User: What surface does this minibinder cover on its target, a bacterial short-chain dehydrogenase/reductase (SDR)?

Target: MFDANVLGTQLVMKHTLPVMSKQGSGSLINISSQAGLVGIPRGSVYAASKHAVNGLTRSAALEVAAKGVRVNAIAPGPVETDMFDRFVGRDAVAKAEFLSRMPTGRIATTGEIAATALFLASDSARSIVGQIITVDGGYSVG

Starting binder: SHIHFLFAIREDILQIIAVKDPEELPPDLVKEAEEIQADPFKFSNGPVEGAIKLIMIIMEEAKKQ

Modelled complex:
Amino acid sequence: MFDANVLGTQLVMKHTLPVMSKQGSGSLINISSQAGLVGIPRGSVYAASKHAVNGLTRSAALEVAAKGVRVNAIAPGPVETDMFDRFVGRDAVAKAEFLSRMPTGRIATTGEIAATALFLASDSARSIVGQIITVDGGYSVG
Amino acid sequence: SHIHFLFAIREDILQIIAVKDPEELPPDLVKEAEEIQADPFKFSNGPVEGAIKLIMIIMEEAKKQ
């Protein structure tokens, strides 16, 4: 887990960012997690790997910024998937309790994560450099 | 003008690479990205389920360029 998540991420960056730097443009977005910003009980290795990805994001961003290349991460909270619905969706009390942890009262959709990624890839985000952008309904700011 | 999106999946990490000219990227990485884009469901095992849906949405939006 840790080696595949961290070393694999670093190797892709190692072999792509120099090419994008030579081109003078590009955006690389790491899909991290809120577990890269806070601790998760019984998930320490997963959380450690996501923290490391956020560190890689920040360092690489600084190294390539002058070349017109940007590196950022998106840190989602729980996301609406068929798997999420199966785990929570049949117990209304358990679902309401889980959702209450997000200040918005809901979890993010994959469409919202996609929209964030597309924005970060665009020229409208040209001043967003080395940021870990949470998309978690406010969970991690509380 | 045209931005090309490539994807890399490593266990629990999805990386999105938005690049002007993908032909200058390492051939092995481009081939892997093409395999993911051709059949994202082949890579749907385990914790990357949300990644597949995200990939499909981004690819659909990229067609509008």

Reply: It covers an exposed strand edge, target Ser27 to Ile31, and the helices on either side. The binder's second strand pairs with that edge, while its second helix lies against target Thr110 to Leu118. All structures and effects on binding here come from a model's predictions, with nothing measured in an assay.

User: What happens with L14T and A18L?

Reply: Binder Leu14 and Ala18 pack against target Ile31 and Ser27, respectively, and form backbone hydrogen bonds with them. Predicted binding is far weaker, and the variant has no reliable pose. Threonine may cover Ile31 poorly, or leucine may crowd the strand pairing. The starting design remains the parent, the best so far, on which edits are made.

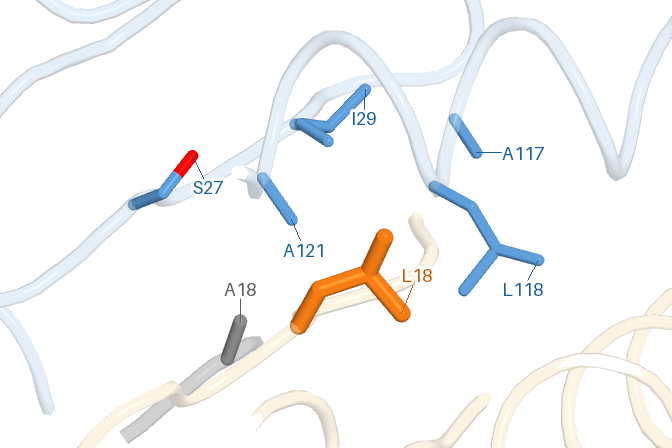
Binder edit A18L near target Ser27, Ile29 and Leu118, with the old side chain gray, the new one orange and target residues blue. In every panel, a dashed line is a polar contact in that particular model; the text follows the consensus of the predictions, so the two can differ.

User: How about I13A with E49D?

Reply: Binder Ile13 rests against target Asn5, Lys50 and Val53, and binder Glu49 sits near the like-charged target Asp82. The predicted effect is negative, so the parent stays. Ala13 reaches only Asn5, and its neighbor Asp12 loses a hydrogen bond to that residue. Asp49 keeps the charge conflict. Lost packing at position 13 is a plausible cause, though the edits are not separated.

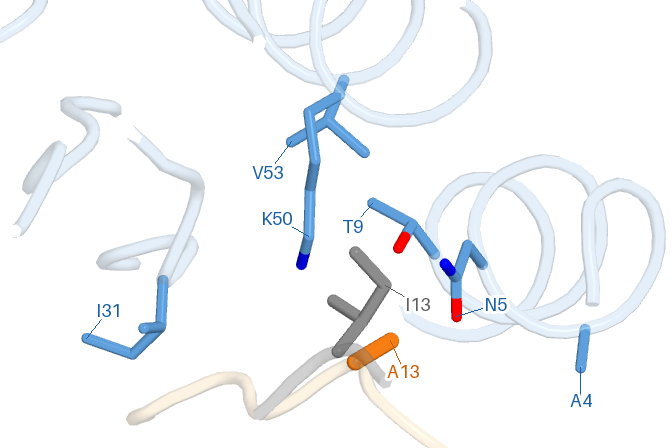
Binder edit I13A beside target Asn5, Lys50 and Val53.

User: And A8L with E11G?

Reply: Ala8, in the binder's first strand, touches target Val12, and Glu11, in the following loop, touches target Met1 and Ala4. The pair is computed to be favorable and becomes the parent. Leu8 still meets Val12, while Gly11 makes little contact. Binder Asp12 gains a salt bridge to target Lys50, and binder Arg10 and Ile17 gain packing, although packing on target Tyr46 and Ser27 is lost. Leucine may cover Val12 more fully, and glycine may let the loop turn more easily.

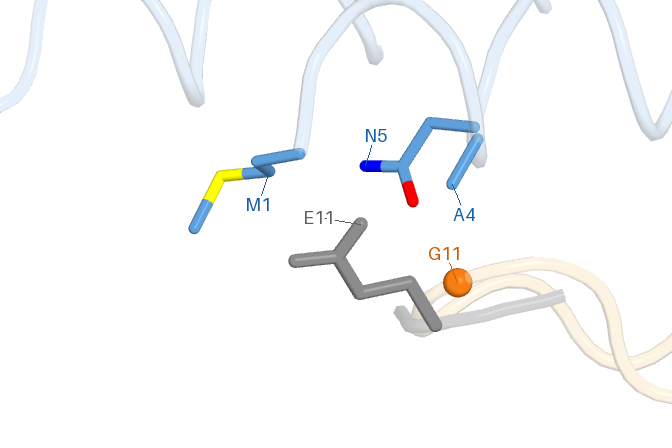
Binder edit E11G beside target Met1, Ala4 and Asn5.

User: What do D21N and E24K do?

Reply: Both binder loop residues hydrogen-bond to target Gln23, Asp21 through its backbone. Predicted affinity is about the same, and neither edit is kept. Asn21 retains the backbone bond, while Lys24 only grazes target Val19 and Gln23, suggesting that the Glu24 bond adds little.

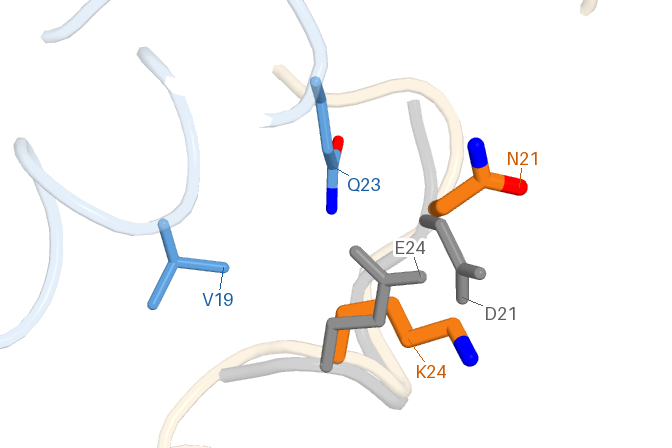
Binder edits E24K and D21N near target Val19 and Gln23.

User: What about I13K and Q15R?

Reply: Binder Ile13 contacts target Asn5, Lys50 and Val53. Binder Gln15 lies against target Thr9 and Val12, hydrogen-bonding to Asn30 and the Thr9 backbone. The predicted effect is strongly negative, so the parent is retained. No dependable pose emerges. Lysine may be repelled by target Lys50, and arginine may be too large for the space at position 15.

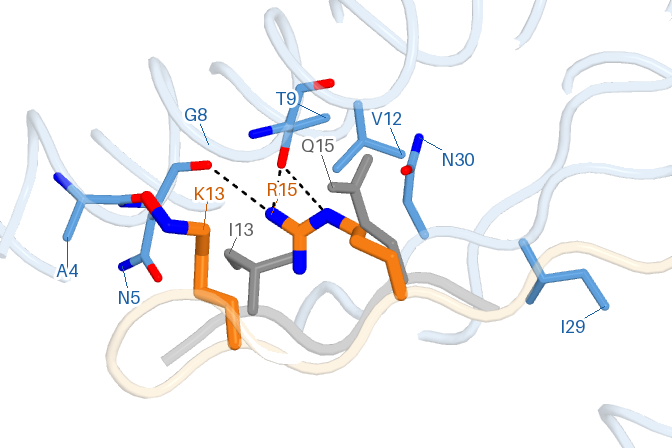
Binder edits Q15R and I13K among target Asn5, Thr9, Val12 and Asn30.

User: How do V19A and K53Y compare with the parent?

Reply: Binder Val19 only brushes target Met20 and Gln23. Lys53, in the binder's second helix, forms a salt bridge with target Asp82 and leans on Thr110. Predicted binding is essentially unchanged, and the parent stays. Ala19 remains marginal. Tyr53 keeps the Thr110 contact and hydrogen-bonds to Asp82, so a charge here seems dispensable.

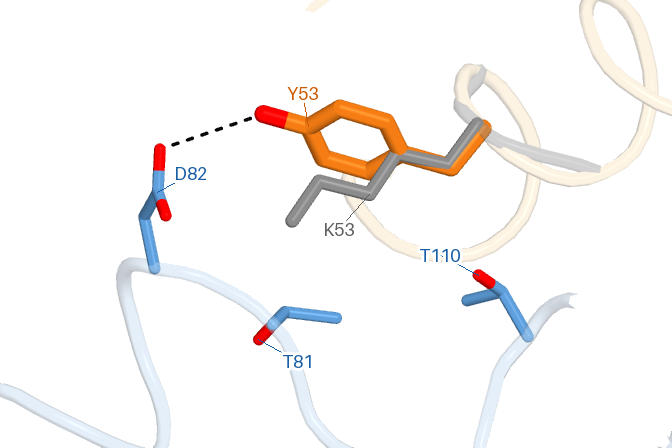
Binder edit K53Y beside target Thr81, Asp82 and Thr110.

User: What does L54I do alone?

Reply: Leu54, in the same binder helix, contacts target Ile31, Ile113 and Ala114. Predicted affinity is higher, and this variant becomes the parent. Ile54 keeps Ile113 and Ala114 but trades Ile31 for Thr110, while binder Asp12 loses its backbone bond to target Lys50. Leucine and isoleucine are the same size, so the gain probably reflects shape: branching nearer the backbone may fit the target helix better.

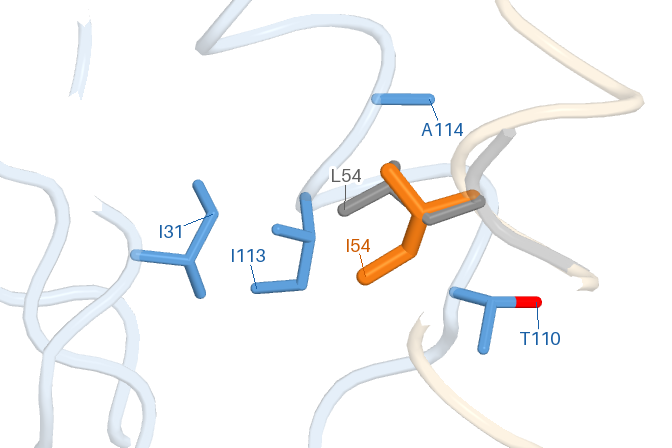
Binder edit L54I among target Ile31, Thr110, Ile113 and Ala114.

User: And L14Y with I17S?

Reply: Binder Leu14 pairs with and covers target Ile31, while binder Ile17 nestles among target Thr16, Met20 and Leu28. The variant is computed to be highly unfavorable and is dropped. Without a trustworthy pose, the cause is uncertain. Tyrosine may be too bulky, and serine may leave a largely hydrophobic patch unfilled.

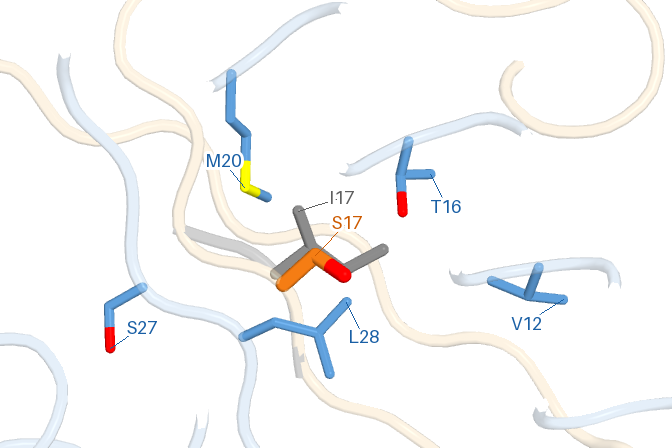
Binder edit I17S near target Thr16, Met20 and Leu28.

User: What happens with D21N and P47E?

Reply: The backbone of binder Asp21 bonds to target Gln23, and Pro47, in another binder loop, hardly reaches target Met83. The predicted effect is neutral, leaving the parent in place. Asn21 keeps the bond and Glu47 stays peripheral, which may be why little changes.

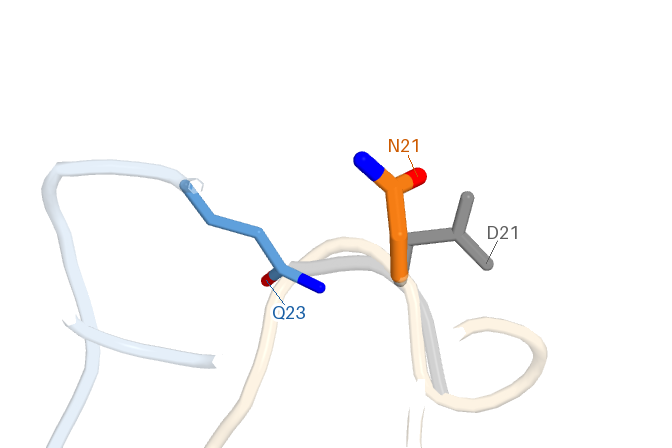
Binder edit D21N beside target Gln23.

User: How about F41Q and G46P?

Reply: Binder Phe41 has no lasting target contact, and binder Gly46 only skims target Met83. Predicted binding is stronger, so both loop edits enter the parent. Gln41 and Pro46 are just as detached, so contacts do not explain the gain. Proline might stiffen the loop, or glutamine might suit an exposed site better.

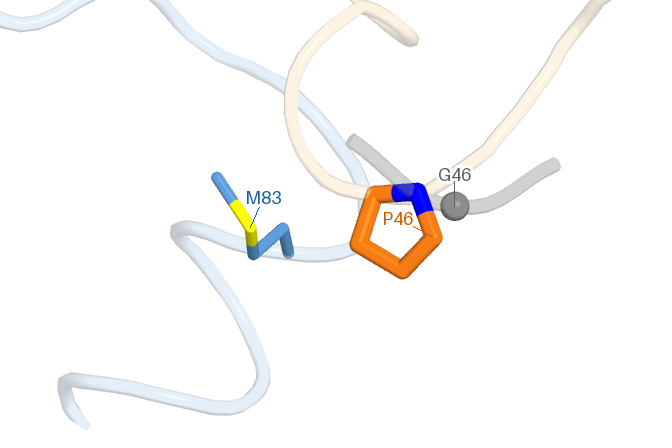
Binder edit G46P near target Met83.

User: What does L25Q do?

Reply: Binder Leu25 lies in a loop against target Thr16 and Val19. Predicted affinity holds roughly level, and the parent keeps leucine. Gln25 touches the same residues, although binder Asp21 loses its bond to target Gln23. The site may be exposed enough to accept a polar tip.

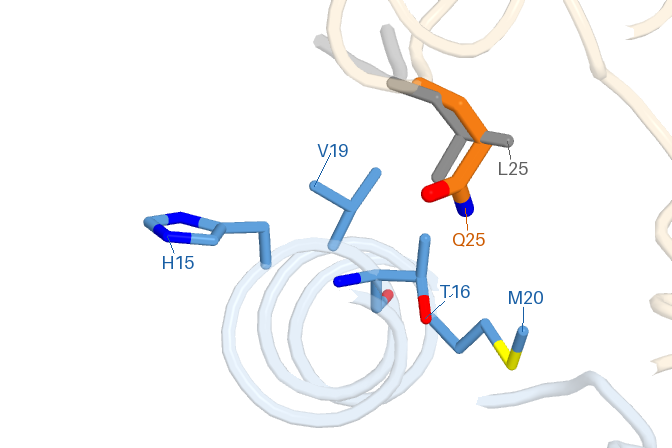
Binder edit L25Q beside target Thr16 and Val19.

User: And D12S?

Reply: Binder Asp12 touches target Met1, hydrogen-bonds to Asn5 and forms a salt bridge with Lys50. The edit is computed to be neutral and is not carried forward. Ser12 bonds to Asn5 and Lys50 through both backbone and side chain, perhaps making up for the lost charge pair.

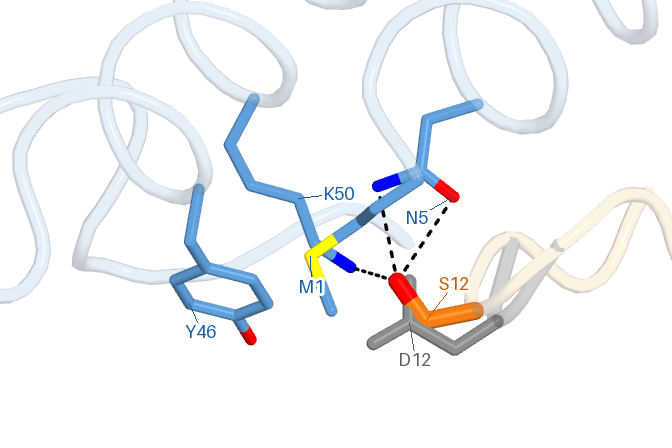
Binder edit D12S among target Met1, Asn5, Tyr46 and Lys50.

User: What about Q15S with E49R?

Reply: Binder Gln15 engages target Thr9, Val12 and Asn30. In this parent, binder Glu49 contacts target Thr81 and Asp82 and bonds to the backbones of Asp82 and Met83, despite the nearby like charge. Predicted binding is about equal, so the parent stands. Ser15 keeps only the Asn30 bond, and Arg49 scarcely meets Met83. The lost contacts may matter little, or relief of the repulsion may offset them.

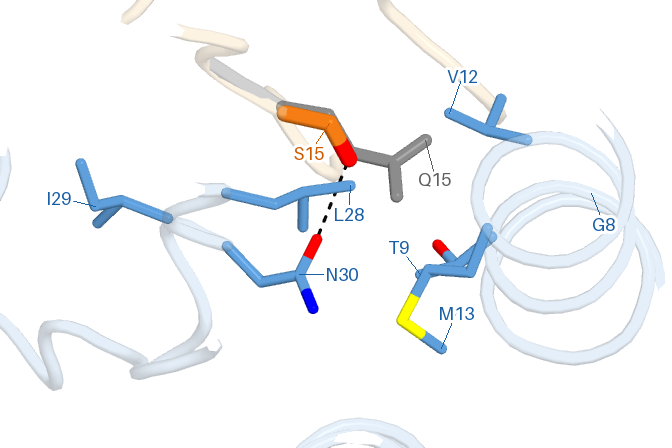
Binder edit Q15S near target Thr9, Val12 and Asn30.

User: How do Q15N and K53Q fare?

Reply: Binder Gln15 again starts against target Thr9, Val12 and Asn30, and binder Lys53 against target Asp82 and Thr110. Predicted affinity hardly moves, and neither edit is adopted. Asn15 retains Val12 and Asn30, Gln53 gives up the salt bridge but hydrogen-bonds to Thr110, and binder Ile17 loses target Thr16. A modest polar side chain that reaches Asn30 may be enough at position 15.

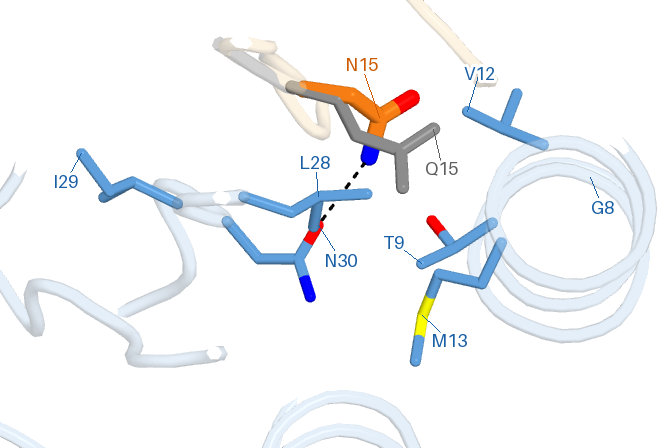
Binder edit Q15N near target Thr9, Val12 and Asn30.

User: What does D21N do by itself?

Reply: Binder Asp21 hydrogen-bonds to target Gln23. The predicted effect is negligible, so the parent is unchanged. Asn21 makes the same bond, and because it comes from the backbone, the side chain's charge probably matters little.

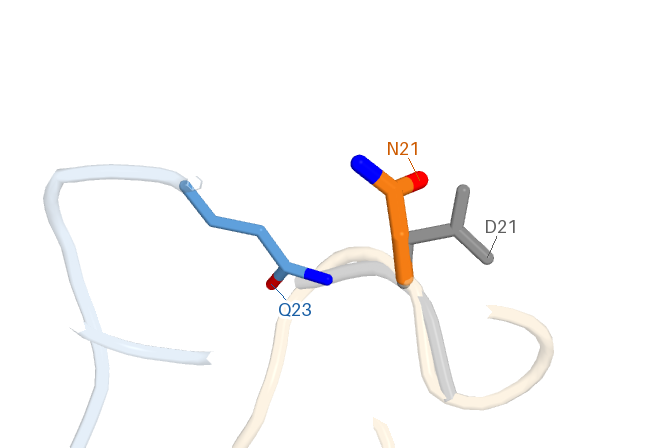
Binder edit D21N next to target Gln23.

User: And L25W with K53N?

Reply: Binder Leu25 covers target Thr16 and Val19, while binder Lys53 pairs with target Asp82 and touches Thr110. Predicted affinity is lower, and the variant is set aside. Trp25 adds contact with target Met20, but binder Glu24 loses its bond to target Gln23, and Asn53 loses the salt bridge. Other variants tolerate each loss separately, so the cost may come from their combination, tryptophan's bulk, or asparagine's poor fit to a helix.

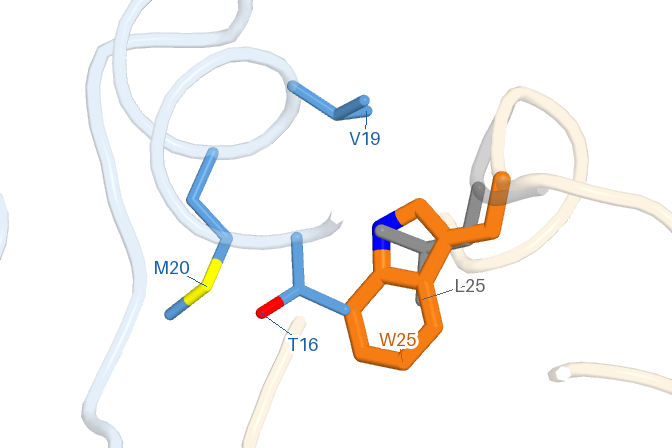
Binder edit L25W beside target Thr16, Val19 and Met20.

User: What happens with D21N and I58F?

Reply: Binder Asp21 bonds to target Gln23, and Ile58, in the binder's second helix, rests on target Ala114 and Leu118. Predicted binding is much the same, so the parent stays. Asn21 keeps its bond, and Phe58 meets target Ala117 and Leu118. Binder Val19, Ile57 and Gln65 gain contacts while Phe5 and Glu61 lose theirs, suggesting that the ring redistributes packing without improving it.

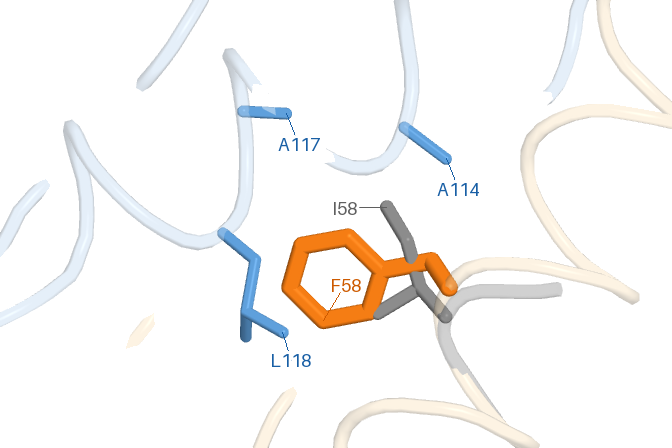
Binder edit I58F beside target Ala114, Ala117 and Leu118.

User: Which design is best overall?

Reply: The variant carrying A8L, E11G, F41Q, G46P and L54I. Its predicted binding is far stronger than the starting design's, and its interface is modelled with confidence.

Sequence: SHIHFLFLIRGDILQIIAVKDPEELPPDLVKEAEEIQADPQKFSNPPVEGAIKIIMIIMEEAKKQ

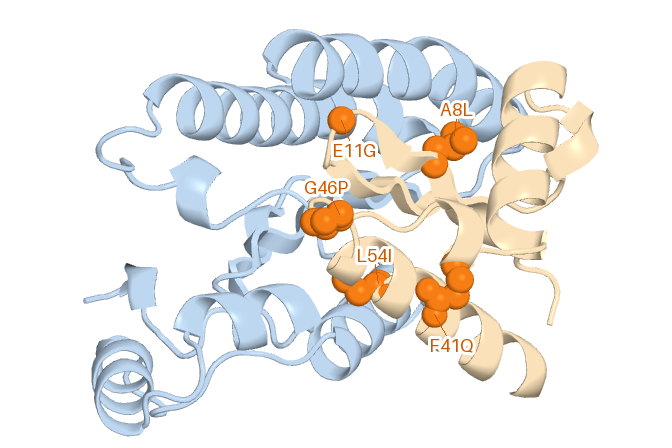
The whole final complex, with the target pale blue, the binder pale orange and side chains that differ from the start as orange spheres.

User: What does this target want from a binder?

Reply: The predictions favor a strand paired with target Ser27, Ile29 and Ile31, with aliphatic side chains at binder positions 13, 14, 16 and 17 and alanine at 18. Binder position 15 accepts glutamine, asparagine or serine, each bonding to target Asn30, and position 12 accepts aspartate or serine facing target Asn5 and Lys50.

On the binder helix, they favor isoleucine over leucine at 54, with a hydrophobic residue at 58 over target Leu118. They also favor binder Leu8 with Gly11 and Gln41 with Pro46, though only as pairs. Charge at binder positions 21, 24 and 53 seems less important.

The changes to avoid are mainly in the paired strand. Variants that shrink or charge 13, put threonine or tyrosine at 14, arginine at 15, serine at 17 or leucine at 18 all have weaker predicted binding, as does Trp25 with Asn53 outside it. Each warning comes from a double edit, so no single substitution can take the blame.